# Fitting a minibinder to a DinB family protein

A phenylalanine on a loop of the target, beside a helical surface rich in histidines and amides, is the landmark of this site. The target is a DinB family protein from Membranihabitans, and the binder is a 74-residue minibinder.

Target sequence: MLHRMKGLIVVVLLFTCSGLYGQSYLAEIKEKWSHSAQYFQDIAALMPDSLYDFKPTPKSMTFGEQLVHAAQNMINLSRNQLAFTNQEIPEKPLDQASPSVVRHFLKSAFDYASQAIGEETEETLNRTTKFFAGPKTHRQIINLMHDHATHHRGQLIVYLRLNAIAPPKYVGW

Starting binder: MKTLEEIMLEVIREVVRRVEAGEITSIPDEYFSPIYDDHRLLADPDLINFVFYASDGDMELTDHVLEFLKSQLK

Structure prediction before any mutation:
Amino acid sequence: MLHRMKGLIVVVLLFTCSGLYGQSYLAEIKEKWSHSAQYFQDIAALMPDSLYDFKPTPKSMTFGEQLVHAAQNMINLSRNQLAFTNQEIPEKPLDQASPSVVRHFLKSAFDYASQAIGEETEETLNRTTKFFAGPKTHRQIINLMHDHATHHRGQLIVYLRLNAIAPPKYVGW
Amino acid sequence: MKTLEEIMLEVIREVVRRVEAGEITSIPDEYFSPIYDDHRLLADPDLINFVFYASDGDMELTDHVLEFLKSQLK
């Protein structure tokens, strides 16, 4: 009798522990992605529309081009690497699109990526996907997606400062 | 008139040549920046991603990246 109860307790504990580990990472990255989305959109909203064509050097992307570039990256990774096909892909705006169209695209891209991340499970996080720099897990792709957004966010803060605009409060957590 | 694919292959051949000659150890972003805006016309998701990141800054030439580039020349 006692040995059967010990076996049951061990099975139950292993089952619950497995669930907690997967949900812990997904809970953290969903929260971090939500903060990243707001942070990026706050930066986009702080730049006056007349300065969306500003660039620090002749070879730099403009402010608006940076937003479209960052947005397109998270869409591509979500669609192609995370295999998220549950919704239509947000359409990249035409060249010279108005700043309001660019900000709408940026929001749509973050929403699309947020839903792709929301479809992940403990099992799918560990699945590998084809990538030109070698096979990556879905977790590695999500980390890359966040890294790339942070990379461009950091550059865009300099765009704001070069125009004497205070950046939004830091929310990198 | 050269197609996007022909331009892409020419750039890839030159990058591979220079790497194998020991002339470069990373891919300068200017190699792929002219192609970046047209990258959505490419059918291969790996090539799309490669062009995207190759235009974002100098790219490290790992064994995987070099093997990927060589695979495009076959």

That landmark is the target's Phe132, and the binder's second and third helices both start out against it. Every structure and outcome here is a prediction from a computed interface, not a measurement. Each mutant is built on the best design so far and compared with it.

## 1. Phe52 to Gln

Phe52 to Gln in the binder is expected to raise affinity. The ring, on helix 2, rests against the target's His69, Gln72 and Asn73. Glutamine keeps touching Asn73 and adds hydrogen bonds to the target's His69 and Asn76, so an amide probably suits this polar patch better. Gln52 is carried forward.

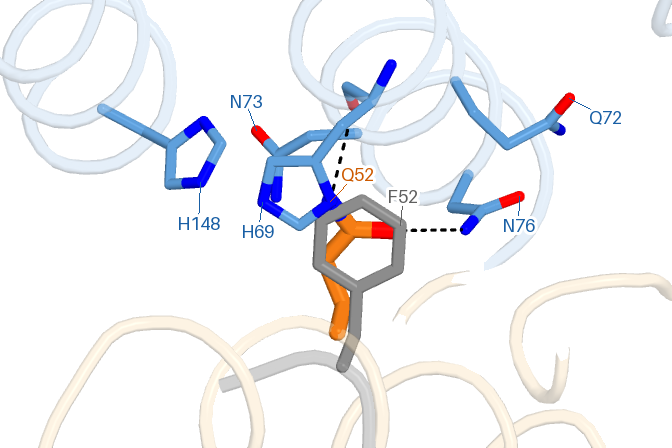
Phe52 to Gln near the target's His69, Asn73 and Asn76, with the old side chain gray, the new one orange and target residues blue. In every panel, a dashed line is a polar contact in that particular model; only those that persist from model to model count as bonds in the text.

## 2. His64 to Leu

Predicted affinity is maintained following His64 to Leu. On helix 3, histidine lies against the target's Ala133 and Gly134, while leucine reaches only Ala133. Nonpolar contact seems sufficient here, but without a gain, His64 stays.

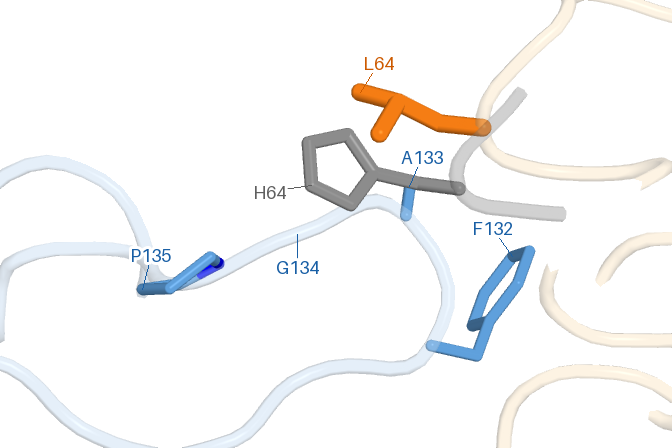
His64 to Leu beside the target's Ala133 and Gly134.

## 3. Val65 to Lys

With Val65 to Lys, much of the predicted affinity is lost, and no reliable complex emerges. Valine, also on helix 3, sits against the target's Phe132 and Ala133. A long, charged side chain probably fits this greasy spot poorly.

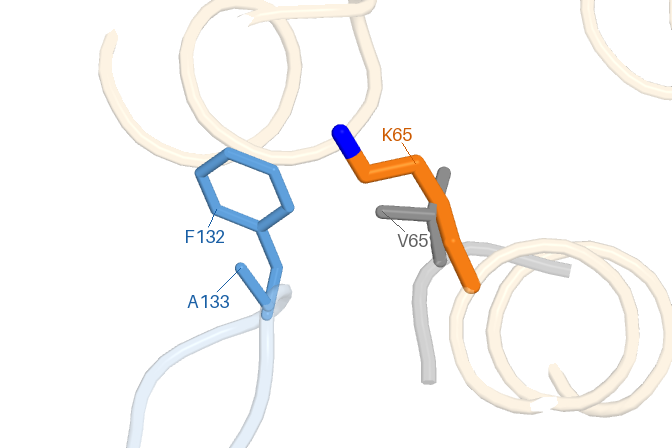
Val65 to Lys, overlaid on the earlier pose, by the target's Phe132 and Ala133.

## 4. Val65 to Ile

The Val65 to Ile mutant is predicted to underperform the best design so far. Isoleucine touches the same target residues, Phe132 and Ala133, while contacts shift around the binder's loop before helix 2. The extra methylene may nudge the binder out of position. Valine remains.

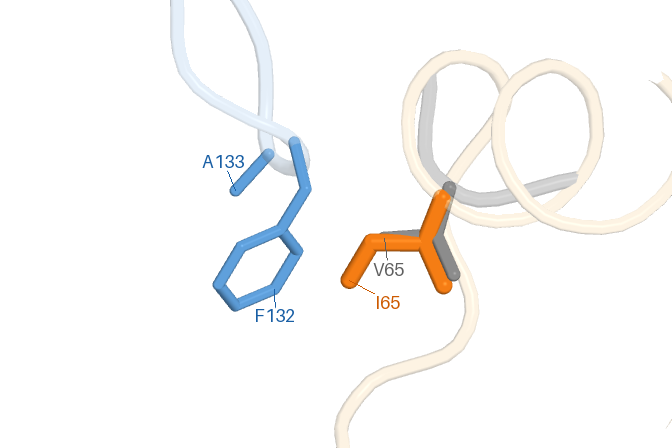
Val65 to Ile against the target's Phe132 and Ala133.

## 5. Arg40 to Trp

Arg40 to Trp leaves the modelled complex about as stable as before. This loop arginine forms a salt bridge with the target's Glu91 and a hydrogen bond to its Lys92 backbone. Tryptophan instead leans on the target's Gln72 and Lys92, apparently an even trade. Arg40 stays.

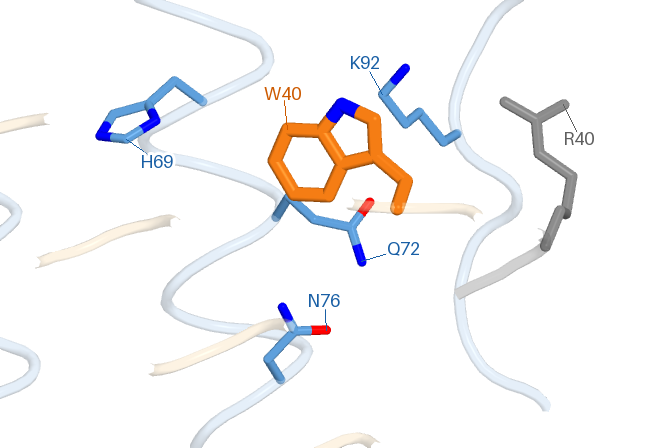
Arg40 to Trp near the target's Gln72 and Lys92, with the old binder overlaid on the new pose.

## 6. Asp46 to Leu and Phe68 to Leu

Together, Asp46 to Leu and Phe68 to Leu are expected to lower affinity sharply, leaving no dependable pose. Asp46, on helix 2, pairs with the target's Lys130, and Phe68, on helix 3, meets its Phe132. Losing the charge, the ring or both could be responsible.

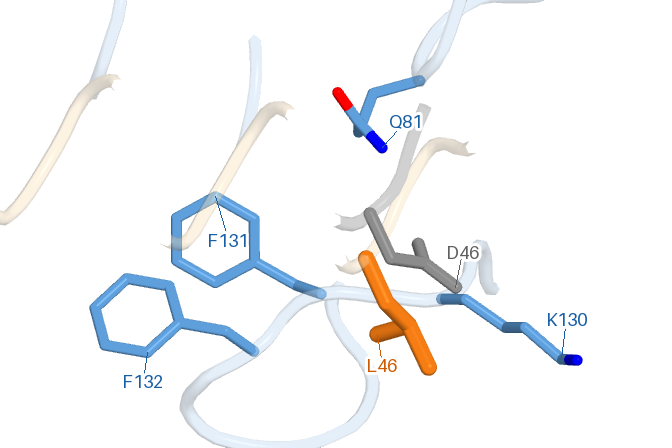
Asp46 to Leu near the target's Lys130, Phe131 and Phe132.

## 7. Ile48 to Gln and Tyr53 to Phe

Predicted affinity increases following Ile48 to Gln and Tyr53 to Phe, both on helix 2. Position 48 only grazes the target with either side chain. Position 53 gives up its hydrogen bond to the target's Asn73, keeps Phe131, Phe132, Leu144 and His148 as neighbors, and gains Leu77. This largely nonpolar pocket may prefer a ring without a hydroxyl, though neither substitution can be credited alone. Both are carried forward.

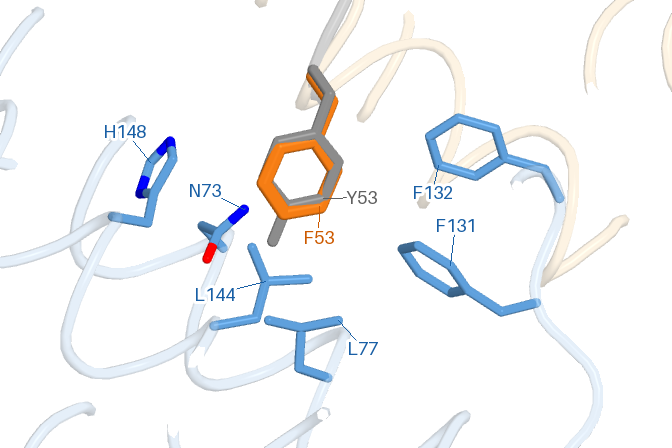
Tyr53 to Phe among the target's Asn73, Leu77, Phe131, Phe132, Leu144 and His148.

## 8. Asn49 to Asp

As a result of Asn49 to Asp, predicted affinity is lost. Both side chains, on helix 2, hydrogen-bond to the target's Asn80 and Gln81 and touch its Phe132, so local contacts do not explain the drop. Shielding a charge from water beside an aromatic ring may be costly. Asn49 stays.

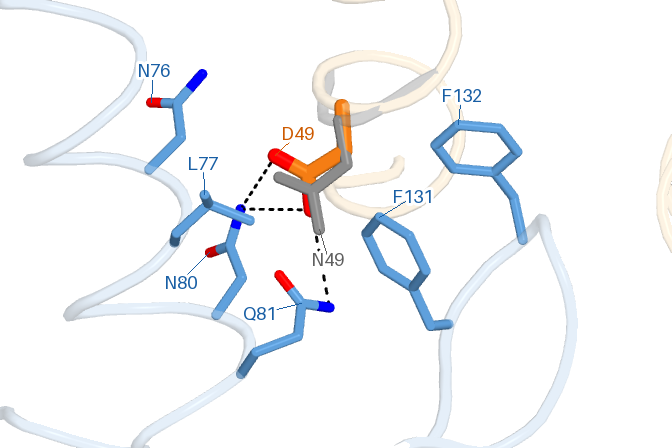
Asn49 to Asp near the target's Asn80, Gln81 and Phe132.

## 9. Phe53 to Leu

In the model, the Phe53 to Leu mutant falls short of the best design so far. Leucine retains the target's Phe132 but loses Leu77, Phe131, Leu144 and His148. Being hydrophobic is apparently not enough, since the side chain must also fill the pocket. Phe53 stays.

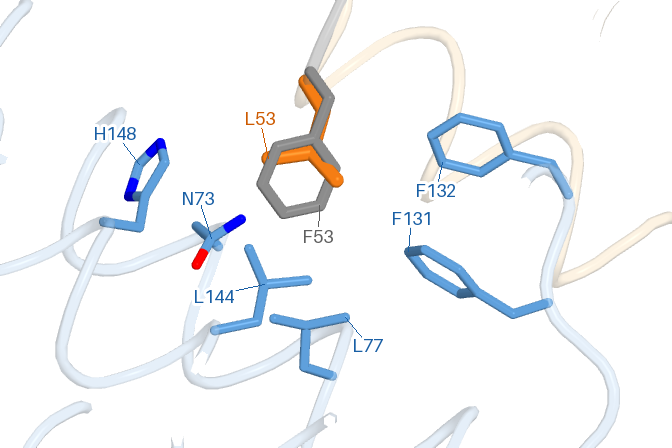
Phe53 to Leu among the target's Leu77, Phe131, Phe132, Leu144 and His148.

## 10. Arg40 to Asn

Arg40 to Asn leaves the computed stability of the complex essentially unchanged. Asparagine gives up the bonds to the target's Glu91 and Lys92 and only brushes its Gln72 and Lys92. As with tryptophan, the salt bridge appears dispensable. Arginine is retained.

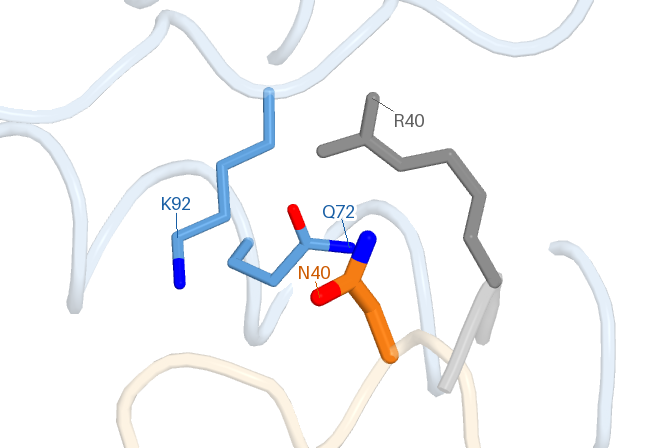
Arg40 to Asn near the target's Gln72 and Lys92, with the old binder overlaid on the new pose.

## 11. Asn49 to Asp and Phe53 to Gln

Asn49 to Asp with Phe53 to Gln is expected to lower affinity greatly, and no credible pose is found. Asp49 alone costs less on this same design. The further loss therefore probably comes from replacing the pocket-filling ring with a polar side chain.

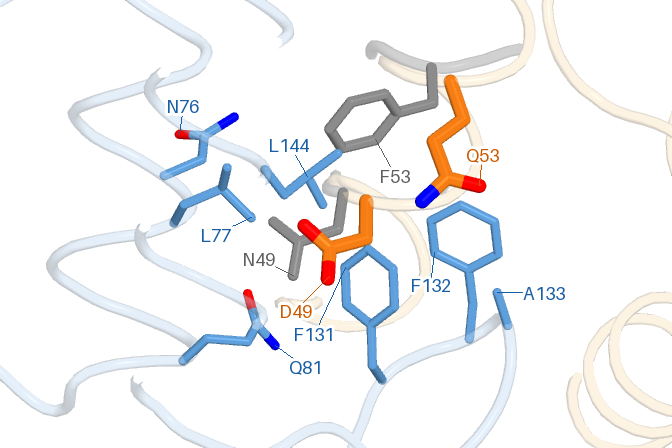
Asn49 to Asp and Phe53 to Gln, overlaid on the earlier pose, near the target's Leu77, Gln81, Phe132 and Leu144.

## 12. Val65 to Ala

Predicted affinity decreases steeply following Val65 to Ala, again without a reliable pose. Valine here touches the target's Ala133, and alanine may leave a gap at the interface or within the binder. Read alongside lysine and isoleucine, this suggests a narrow size requirement.

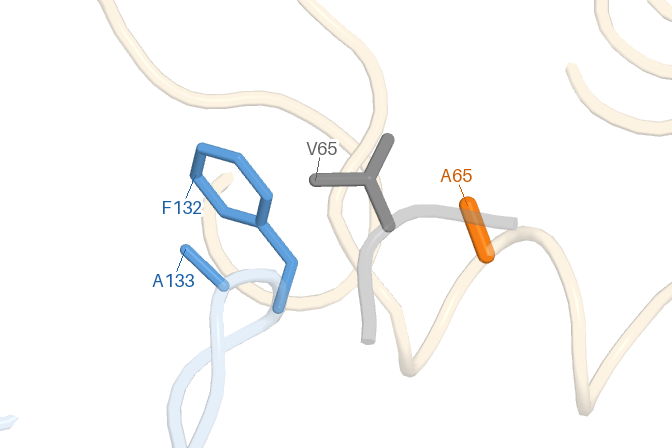
Val65 to Ala, overlaid on the earlier pose, by the target's Phe132 and Ala133.

## 13. Gln52 to Asn

As a result of Gln52 to Asn, predicted affinity is gained. Both amides hydrogen-bond to the target's His69 and Asn73, but the backbone bond moves from Asn73 to His69. The binder's Asp37 and Pro45 backbone also gain hydrogen bonds to the target's Asn76 and Asn80, respectively. The shorter amide may let the surfaces settle closer. Asn52 is carried forward.

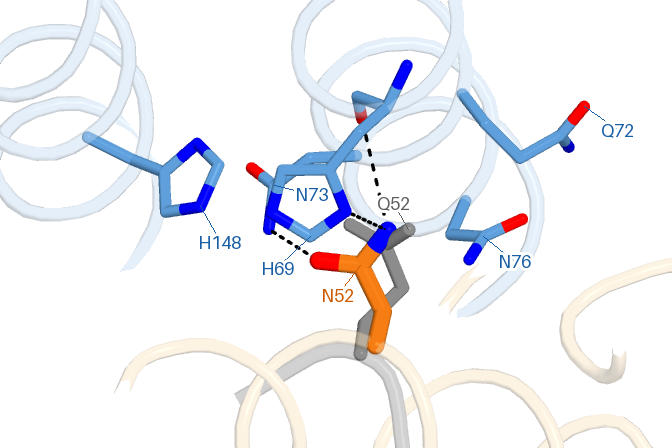
Gln52 to Asn near the target's His69, Asn73 and Asn76.

## 14. His64 to Asn

The His64 to Asn mutant is predicted to do far worse than the best design so far. Asparagine keeps contact with the target's Ala133 and Gly134 and even adds a hydrogen bond to the Ala133 backbone, so local contacts offer no explanation. Farther away, the binder's Pro34 and Asp37 lose interactions. Given leucine's earlier result, this position may need more nonpolar surface than asparagine offers. His64 stays.

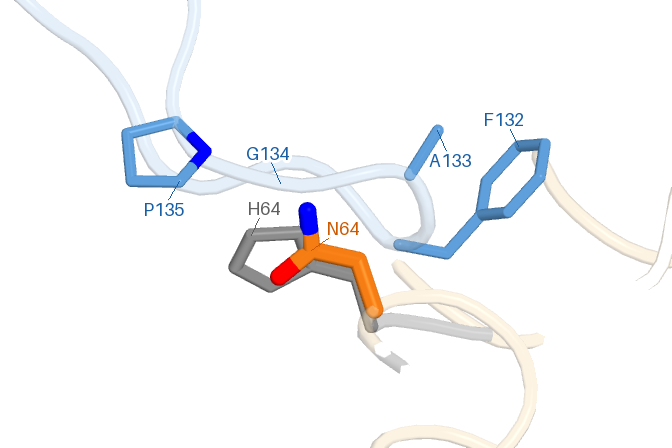
His64 to Asn beside the target's Ala133 and Gly134.

## 15. Asn49 to Asp

Asn49 to Asp, now alongside Asn52, strongly destabilizes the modelled complex. The hydrogen bonds to the target's Asn80 and Gln81 persist, but the binder's Pro34 loses the target's Met61, His69 and Lys92. The charge again seems unwelcome, and Asn49 remains.

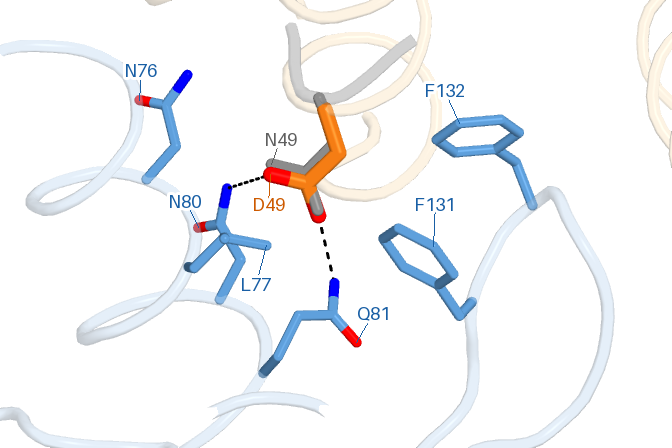
Asn49 to Asp near the target's Asn80, Gln81, Phe131 and Phe132.

## 16. Arg40 to Asn and Asn49 to Asp

Arg40 to Asn with Asn49 to Asp is expected to lower affinity. Asn40 rests on the target's Gln72 and Lys92 without arginine's backbone hydrogen bond, while Asp49 keeps its polar partners. The loss is milder than with Asp49 alone, for reasons the contacts leave unclear. Neither substitution is kept.

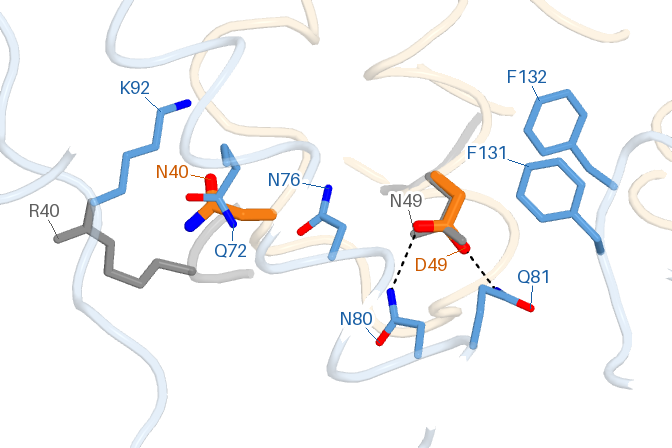
Arg40 to Asn and Asn49 to Asp near the target's Gln72, Asn80, Gln81, Lys92 and Phe132.

## 17. Ile35 to Lys and Phe50 to Tyr

Predicted affinity is maintained following Ile35 to Lys and Phe50 to Tyr. Loop position 35 loses its backbone hydrogen bond to the target's Lys92, and lysine only skims the surface. On helix 2, Tyr50 meets the target's Phe132 just as phenylalanine does. The pair appears tolerated but is not carried forward.

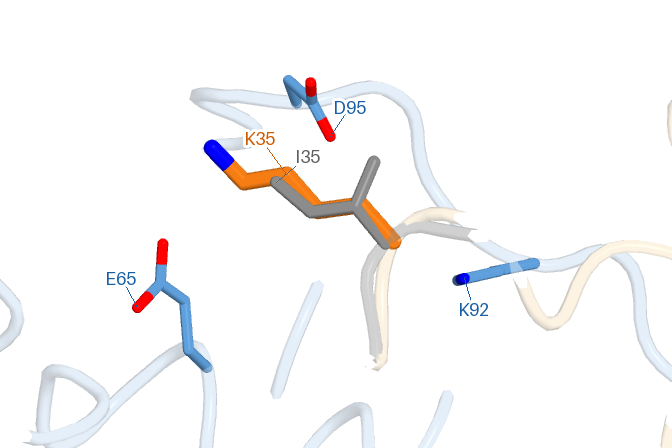
Ile35 to Lys near the target's Glu65, Lys92 and Asp95.

## What this target wants from a binder

The best design overall is mutant 13, which differs from the start by Ile48 to Gln, Phe52 to Asn and Tyr53 to Phe. It is predicted to bind far better than the starting binder, with a confidently modelled interface.

Final binder: MKTLEEIMLEVIREVVRRVEAGEITSIPDEYFSPIYDDHRLLADPDLQNFVNFASDGDMELTDHVLEFLKSQLK

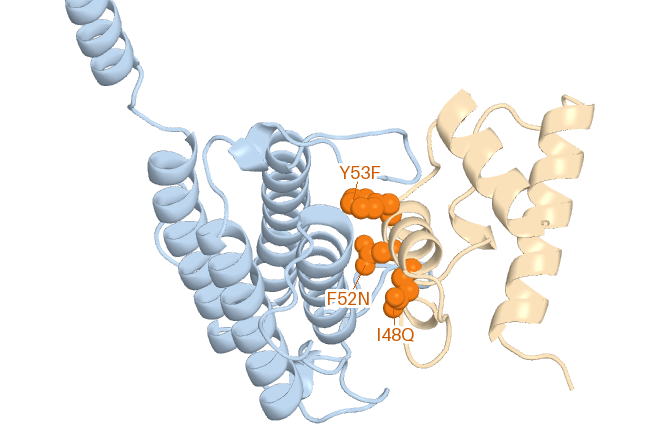
The final complex, with the target pale blue, the binder pale orange and side chains that differ from the start as orange spheres.

The predictions favor an aromatic ring at binder position 53, filling the pocket of the target's Leu77, Phe131, Phe132, Leu144 and His148. The binder's Phe50, Met59 and Phe68 complete the cover over Phe132. Beside the target's Ala133, they favor valine at binder position 65 and histidine or leucine at 64.

On the polar side, they favor short, neutral amides: the binder's Asn52 for the target's His69 and Asn73, and its Asn49 for the target's Asn80 and Gln81. The binder's Asp56 hydrogen-bonds to the target's His69, His148 and His152, and its Asp46 pairs with the target's Lys130, though neither is tested alone. Binder position 40 accepts quite different side chains.

The predictions argue against aspartate at binder position 49, a smaller or polar replacement for the ring at 53, asparagine at 64, resizing or charging 65, and replacing Asp46 and Phe68 together with leucine.